# Mutations in an antibody Fv against an archaeal NFYB/HAP3 family transcription factor subunit

Target sequence: MAEIPIAAADRIIRNVTGLRVGVDAAAALVEVLEKKGSQLSIEAGKLSKHARRKTVKADDIKLAAERLGM

Starting Fv, numbered sequentially along each chain: VH: QVQLVQSGAEVKKTGSSVKVSCKASGYNFIYTFMHWVRQAPGQALEWMGHFIIVSSQTKYNDKFKGRVTLTVDRSMSTAYMELSSLRSEDTAMYYCKTEINLGAYWGQGTMVTVSS VL: DIVMTQSPDSLAVSLGERATINCKSSQSLLYSGLGINRLTWYQQKPGQPPKLLIYWASRRASGVPDRFSGSGSGTDFTLTISSLQAEDVAVYYCQNSEIFEETFGQGTKVEIK

Backbone model:
């Protein structure tokens, strides 16, 4: 279920904010990021299948992001 | 700001073709769909097809039986809709439409009048 | 093919009263993987292109007044105008906005009674 390492999310928060990272903050960010990533991947998969492909390409992700307002 | 500006009104004879342009500005044209929708006077909106800009893929409404061709000039950020073998029932307002960041944006419409 | 059916075809409502428009799709518009109903509502005034009101069945588009709301899921959807204003006189369309199937309802004309 948790595919994104908490340590990676911790680094994102620290690098962007310069602040200390609370115990639950990185885990909460992982949860948000994985939900959005799943939504993008589902939409991108539909775009790939529409093109009769079995591979999701970068353009599918970018188009999916635009269609989902991300 | 997002704009879709369409070419001017056309008067055509039956059996001919019409090509309507739609110039896009104010957004990243590449990662969008361009849809074409028409509306005969006093009638409902009718989806004609779409063009996925980044991949050049198209999908058409089967009701047009291959009479519609959608193309794009990426360098000019312009989409085109061509409808061939025109009939009087093709008299309608033709719109281009795109979707950006959960918004929907429409061109001003192009009136195409088809007569004998 | 997904068929979108609106009811009623026309509706007369007194100023300040509630207007209700129904839309039924021949197939579910719920994408269970995303929990999103791919149903869009448009408003069209005479001589103008359509204007987006509601996306994903229930989300108001930017700049749309709070009196407009959308509800429903699967195959049955409703647009509600809680207190009809004069500027709301228009034709309203529901649309299947699933990625590769874009069909419109026949429209519902809303007038002042």
């Amino acid at each position: 279920m948790a595919e994104i390492p908490i340590a990676a999310a911790d680094r994102i928060i620290r690098n962007v904010t310069g602040l200390r990272v609370g115990v639950d903050a990185a885990a909460a960010l992982v949860e948000v990021l994985e939900k959005k990533g799943s939504q993008l991947s589902i939409e991108a998969g539909k775009l790939s299948k529409h093109a009769r492909r079995k591979t999701v390409k970068a353009d599918d992700i970018k188009l999916a992001a635009e269609r989902l307002g991300m | 700001q997002v704009q879709l500006v369409q070419s001017g009104a056309e008067v055509k004879k039956t059996g001919s073709s019409v090509k309507v342009s739609c110039k896009a500005s104010g957004y990243n044209f590449i990662y969008t769909f361009m849809h074409w929708v028409r509306q005969a006077p006093g009638q409902a909106l009718e989806w004609m097809g779409h063009f996925i800009i980044v991949s050049s893929q198209t999908k058409y409404n089967d009701k047009f039986k291959g009479r519609v061709t959608l193309t794009v000039d990426r360098s000019m950020s312009t989409a085109y809709m061509e409808l061939s073998s025109l009939r009087s029932e093709d008299t309608a307002m033709y719109y281009c439409k795109t979707e950006i960041n959960l918004g929907a944006y429409w061109g001003q419409g192009t009136m195409v009048t088809v007569s004998s | 093919d997904i068929v979108m059916t609106q009811s009623p075809d026309s509706l007369a409502v007194s100023l300040g009263e509630r207007a209700t428009i129904n839309c039924k799709s021949s197939q579910s518009l719920l994408y269970s993987g995303l929990g999103i109903n791919r149903l869009t509502w448009y408003q069209q005034k005479p001589g103008q292109p359509p204007k987006l009101l509601i996306y994903w069945a229930s989300r108001r588009a930017s700049g749309v007044p709070d009196r407009f709301s959308g509800s429903g899921s699967g195959t049955d959807f409703t647009l509600t105008i809680s207190s009809l204003q004069a500027e709301d006189v228009a034709v309203y369309y529901c649309q299947n906005s699933e990625i590769f199937e874009e069909t419109f309802g026949q429209g519902t004309k809303v007038e002042i009674k």

All structures and effects on binding described here come from computational prediction, not from laboratory measurement.

## Light-chain Y31D

Light-chain Tyr31 rests against target Ile42 and Lys46. When binding is modelled for Y31D, the result is a large gain over the starting design. Asp31 forms a salt bridge with Lys46, which probably outweighs its proximity to the negative target Glu43, and target His50 gains contacts with both binder chains. This variant becomes the running best.

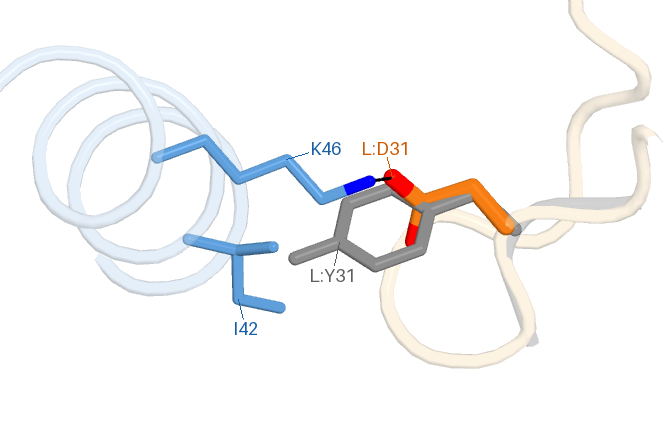
Light-chain Y31D, with the old side chain in gray, the new in orange, and target Ile42 and Lys46 in blue. Here and below, any dashes link polar atoms that lie close in one sampled model; the discussion ignores those that don't recur across predictions.

## Light-chain I99L

Light-chain Ile99 touches target Lys46, Leu47 and His50. With I99L, the binder is predicted to hold the target about as tightly as the running best. Leucine keeps Lys46 and trades the others for Glu43 and Arg67, apparently an even exchange. Ile99 stays.

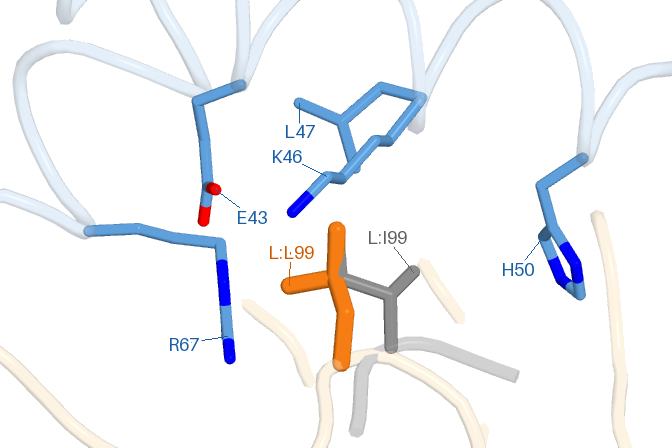
Light-chain I99L with target Glu43, Lys46, Leu47, His50 and Arg67.

## Heavy-chain N101S

Heavy-chain Asn101 makes a backbone hydrogen bond to target Glu66. In the N101S variant, predicted recognition of the target is essentially intact. Serine makes the same bond, suggesting that the side chain matters little in this swap, which is not adopted.

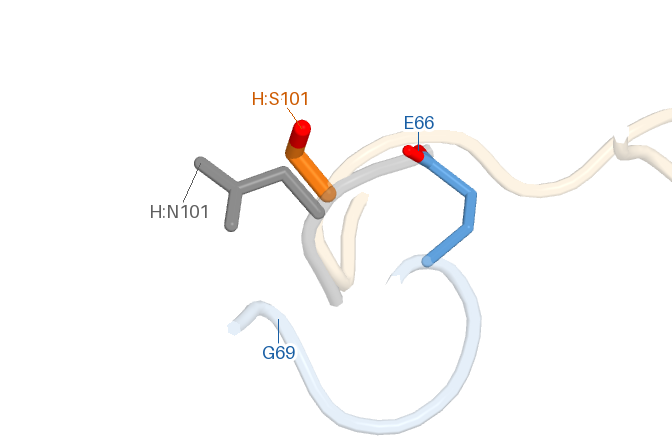
Heavy-chain N101S with target Glu66 and Gly69.

## Heavy-chain E99T and I100V

Heavy-chain Glu99 and Ile100 only graze target Arg67 and Glu66, respectively. Together, E99T and I100V are predicted to strengthen binding. Both new residues merely brush Glu66, so the contacts do not explain the gain, and neither mutation can be credited alone. Both enter the running best.

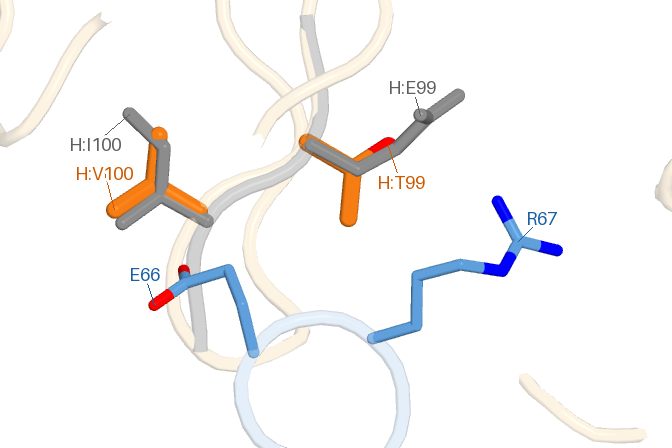
Heavy-chain E99T and I100V with target Glu66 and Arg67.

## Light-chain R38I

Light-chain Arg38 forms a salt bridge with target Glu43 while lying near the positive Lys46 and Arg67. With R38I, predicted binding goes down. Isoleucine finds no lasting contact, which suggests that the bridge is worth more than relief from the neighbouring like charges.

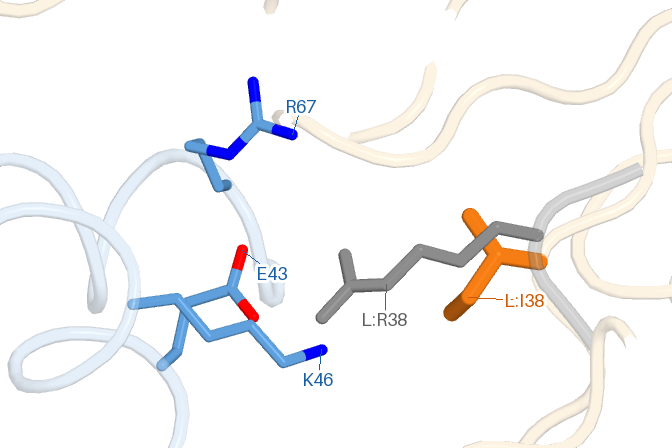
Light-chain R38I with target Glu43, Lys46 and Arg67.

## Heavy-chain F33L

Heavy-chain Phe33 lies against target Leu47, Leu63 and Arg67. In modelled binding, the F33L variant is impaired. Leucine retains only Leu63, so the broad aromatic ring seems better able to span this largely nonpolar patch.

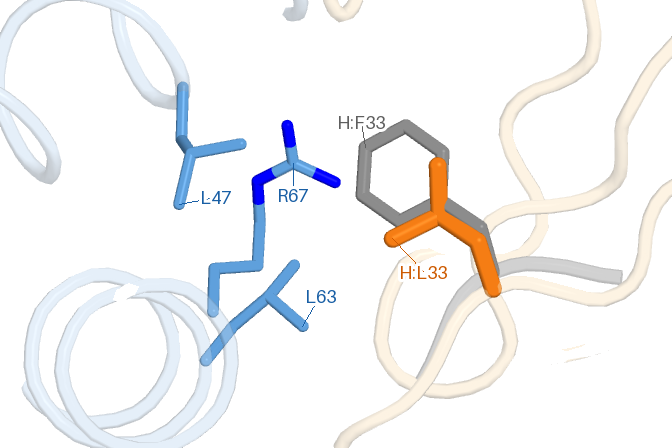
Heavy-chain F33L with target Leu47, Leu63 and Arg67.

## Heavy-chain Y31S and light-chain S97G

Heavy-chain Tyr31 hydrogen-bonds to target Asp59 and leans on it and Lys62, while light-chain Ser97 scarcely reaches target Arg67. Binding is computed for Y31S with S97G, and the result is a large loss relative to the running best. Ser31 lacks the hydrogen bond and close packing, and Gly97 remains peripheral. Losing the tyrosine is the likelier cause, although glycine could also loosen its loop.

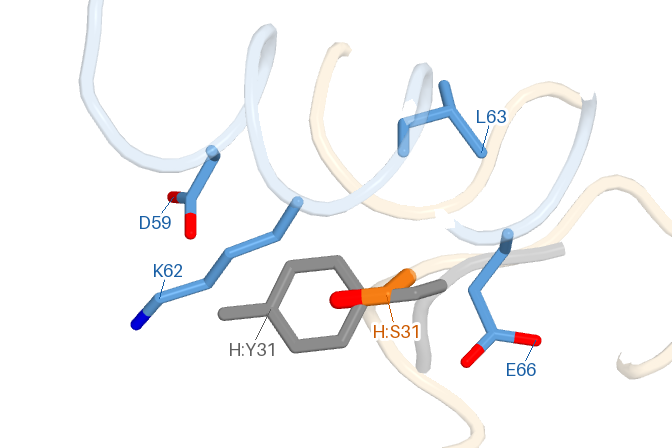
Heavy-chain Y31S with target Asp59, Lys62, Leu63 and Glu66.

## Heavy-chain T99Y and light-chain L34Y

Heavy-chain Thr99 grazes target Glu66, and light-chain Leu34 sits against target Gln39 and Ile42. With T99Y and L34Y, the binder is expected to hold the target far more loosely. Tyr99 still makes little contact, whereas Tyr34 leaves Ile42 for target Leu68 and Met70. Heavy-chain hydrogen bonds to target His50 also disappear. Either mutation could be responsible.

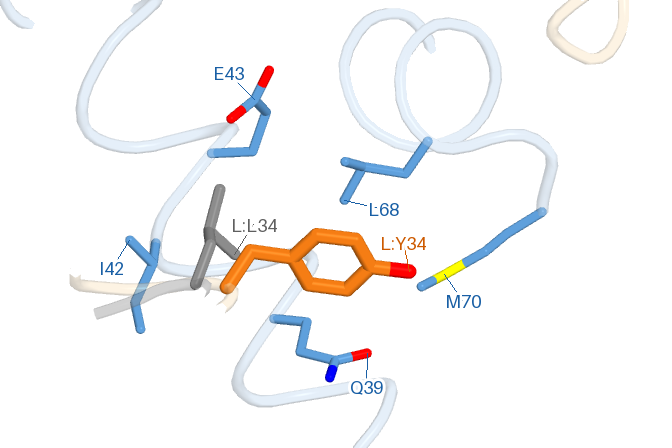
Light-chain L34Y with target Gln39, Ile42, Leu68 and Met70.

## Light-chain L34Y

Here L34Y alone replaces the light-chain leucine that touches target Gln39 and Ile42. Predicted recognition of the target is far poorer. Tyrosine again gives up Ile42 and reaches Leu68, perhaps because its ring cannot fit where leucine sits. This mutation therefore suffices for a large loss without heavy-chain T99Y.

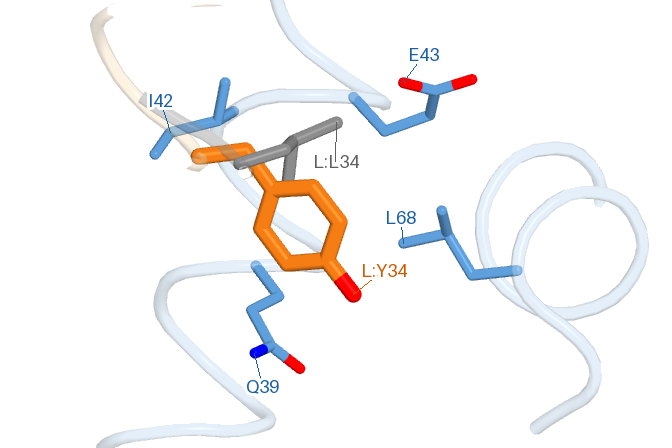
Light-chain L34Y with target Gln39, Ile42, Glu43 and Leu68.

## Light-chain L34M

L34M puts a flexible, unbranched side chain at the same light-chain contact with target Gln39 and Ile42. It is predicted to weaken binding. Methionine keeps both partners and adds Leu68, but heavy-chain hydrogen bonds to target His50 are lost. As with tyrosine, a longer residue may shift the binder at a cost elsewhere.

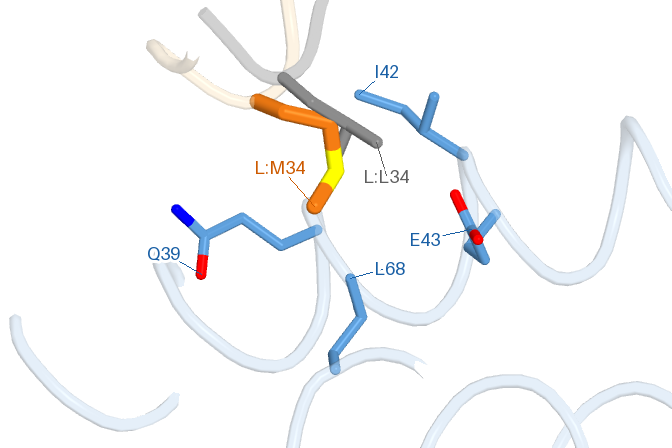
Light-chain L34M with target Gln39, Ile42, Glu43 and Leu68.

## Heavy-chain T32W

Heavy-chain Thr32 makes only glancing contact with target Leu63 and Glu66. With T32W, predicted binding falls sharply. The complex cannot be modelled reliably, so its contacts are unknown. Tryptophan may be too bulky between the binder's Tyr31 and Phe33.

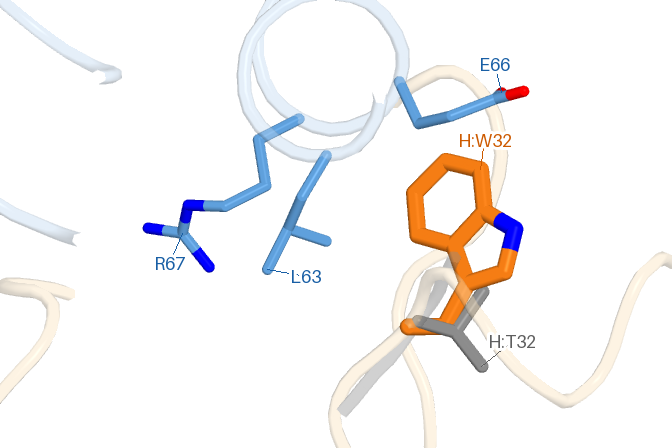
Heavy-chain T32W with target Leu63, Glu66 and Arg67.

## Heavy-chain I52G and light-chain D31N

Heavy-chain Ile52 lightly touches target His50 and Leu63, and light-chain Asp31 pairs with target Lys46. In computed binding, the variant carrying I52G and D31N is severely impaired. No dependable bound arrangement emerges. Neutral asparagine cannot form a salt bridge and glycine may destabilize its loop, but these possible causes cannot be separated.

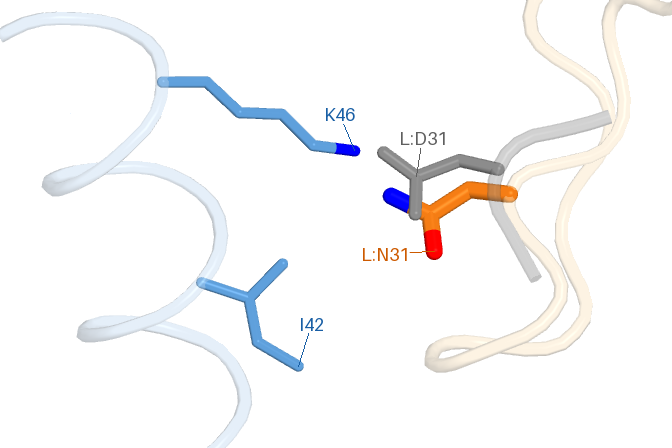
Light-chain D31N, laid onto the earlier design's pose, with target Ile42 and Lys46.

## Heavy-chain T32F

T32F replaces heavy-chain Thr32, at the fringe of target Leu63 and Glu66. The modelled result for binding is a large loss against the running best. Phenylalanine presses on Glu66, while heavy-chain Gln57 loses a hydrogen bond to target His50. Taken with tryptophan, this suggests that the position lacks room for an aromatic ring.

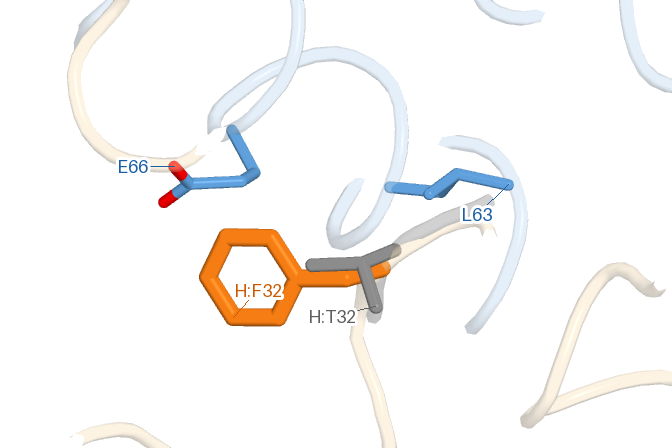
Heavy-chain T32F with target Leu63 and Glu66.

## Heavy-chain S55Y

Heavy-chain Ser55 has no persistent contact with the target. With S55Y, the binder is predicted to bind more tightly. Tyrosine packs against target Ala51 and Leu63 and hydrogen-bonds to Asp60, so it probably helps by reaching surface that serine cannot. The mutation joins the running best.

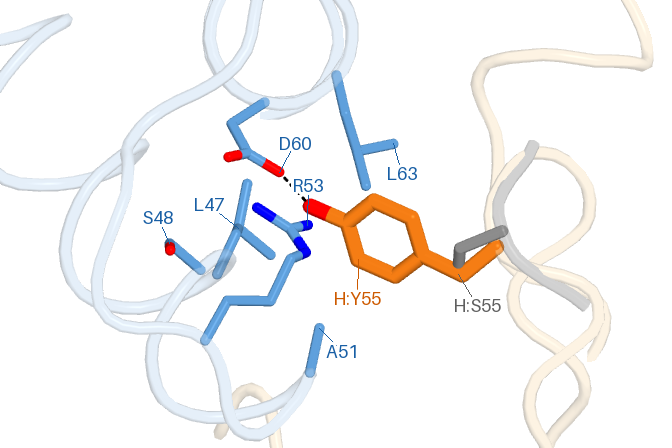
Heavy-chain S55Y with target Ala51, Asp60, Leu63 and their neighbours.

## Light-chain G33S and F100Y

Light-chain Gly33 and Phe100 skim target Ile42 and His50, respectively. With G33S and F100Y, predicted recognition is about the same. Ser33 packs against Ile42 and hydrogen-bonds to target Lys46, while Tyr100 remains marginal. The added contacts bring no evident net benefit, and neither mutation is kept.

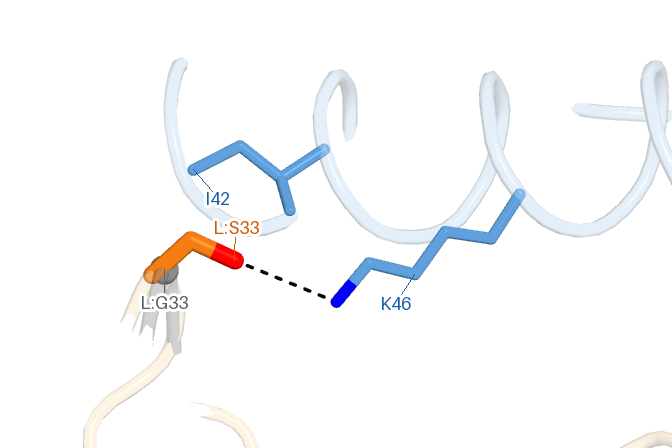
Light-chain G33S with target Ile42 and Lys46.

## Heavy-chain V54G

Heavy-chain Val54 rests on target Asp59. V54G is predicted to weaken binding. Glycine hardly reaches Asp59, and heavy-chain Tyr31 loses its hold on target Asp59 and Leu63. Valine thus appears to support the tyrosine as well as making its own contact.

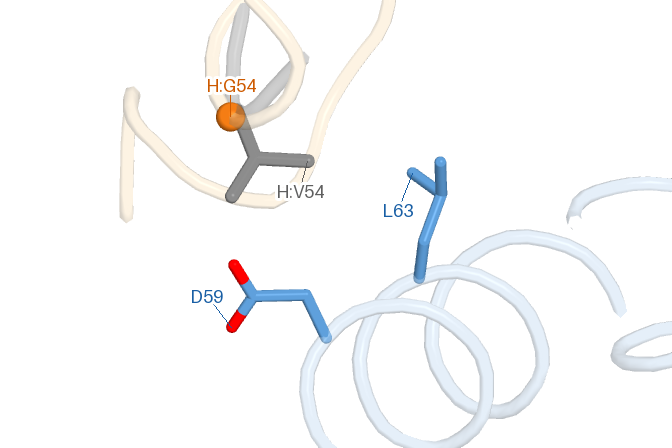
Heavy-chain V54G with target Asp59 and Leu63.

## Heavy-chain Y55P

Heavy-chain Tyr55 engages target Ala51, Asp60 and Leu63. With Y55P, computed binding drops steeply. Proline makes only faint contacts and cannot supply the hydrogen bond to Asp60. Its constrained backbone may also distort the loop.

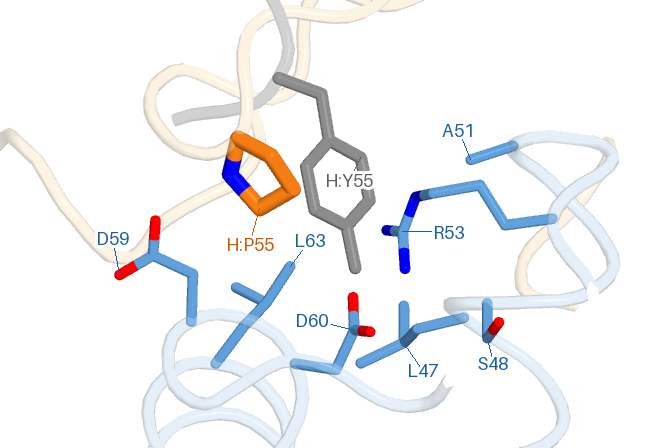
Heavy-chain Y55P with target Ala51, Arg53, Asp59, Asp60 and Leu63.

## Heavy-chain Y55D and light-chain W56F

Y55D replaces the same heavy-chain tyrosine at target Ala51, Asp60 and Leu63, while W56F shrinks the light-chain tryptophan lying on target Leu68. In predicted binding, this variant is impaired. Asp55 gains a salt bridge with target Arg53 but loses the packing and sits near the negative Asp60, and Phe56 only brushes Arg67 and Leu68. Either change may account for the loss.

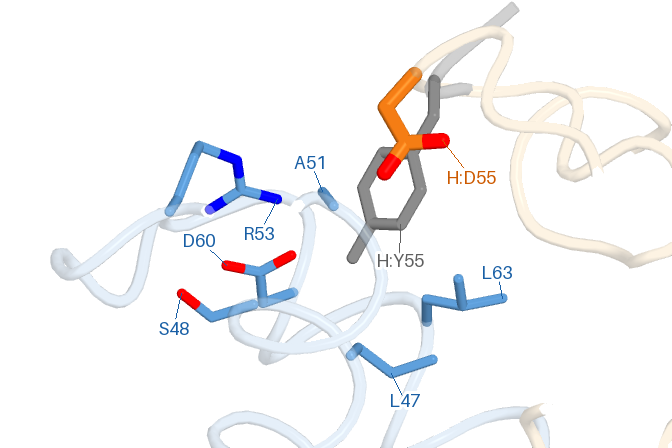
Heavy-chain Y55D with target Ala51, Arg53, Asp60 and Leu63.

## Light-chain Y31D with heavy-chain S55Y, E99T and I100V

The best design overall carries these four mutations. It is predicted to bind far better than the starting design, and its interface is modelled with confidence.

Final sequence: VH: QVQLVQSGAEVKKTGSSVKVSCKASGYNFIYTFMHWVRQAPGQALEWMGHFIIVYSQTKYNDKFKGRVTLTVDRSMSTAYMELSSLRSEDTAMYYCKTTVNLGAYWGQGTMVTVSS VL: DIVMTQSPDSLAVSLGERATINCKSSQSLLDSGLGINRLTWYQQKPGQPPKLLIYWASRRASGVPDRFSGSGSGTDFTLTISSLQAEDVAVYYCQNSEIFEETFGQGTKVEIK

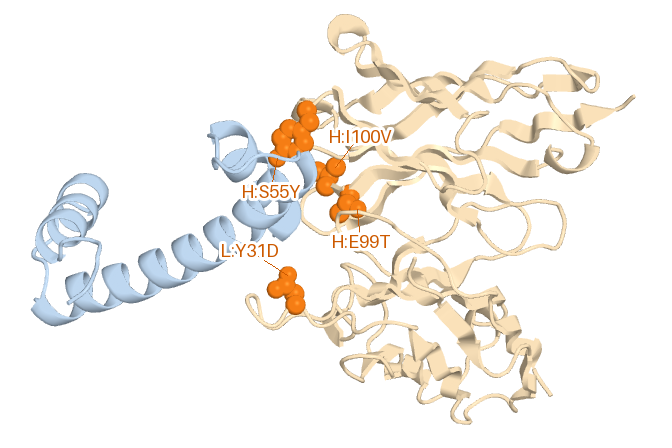
The final complex, with the target in pale blue, the binder in pale orange and the side chains that differ from the start as orange spheres.

On the heavy chain, the predictions favor aromatic residues around target Leu63: Phe33 extending to Leu47 and Arg67, and Tyr31 and Tyr55 combining packing with hydrogen bonds to Asp59 and Asp60. They prefer valine to glycine at position 54, and favor Thr99 and Val100 as a pair. Position 101 bonds through its backbone and accepts asparagine or serine.

On the light chain, they favor complementary charges, with Asp31 facing target Lys46 and Arg38 facing target Glu43. Compact, branched Leu34 suits target Gln39 and Ile42, and position 99 accepts isoleucine or leucine. Light-chain Trp56 and heavy-chain Leu102 cover target Leu68, although neither is tested alone.

The predictions disfavor aromatic bulk at heavy-chain position 32, longer residues at light-chain position 34, proline at heavy-chain position 55, and removal of the light-chain salt bridges or the heavy-chain aromatic contacts. On this largely helical surface, an added contact is not enough for a predicted gain, and it should be weighed against what it displaces.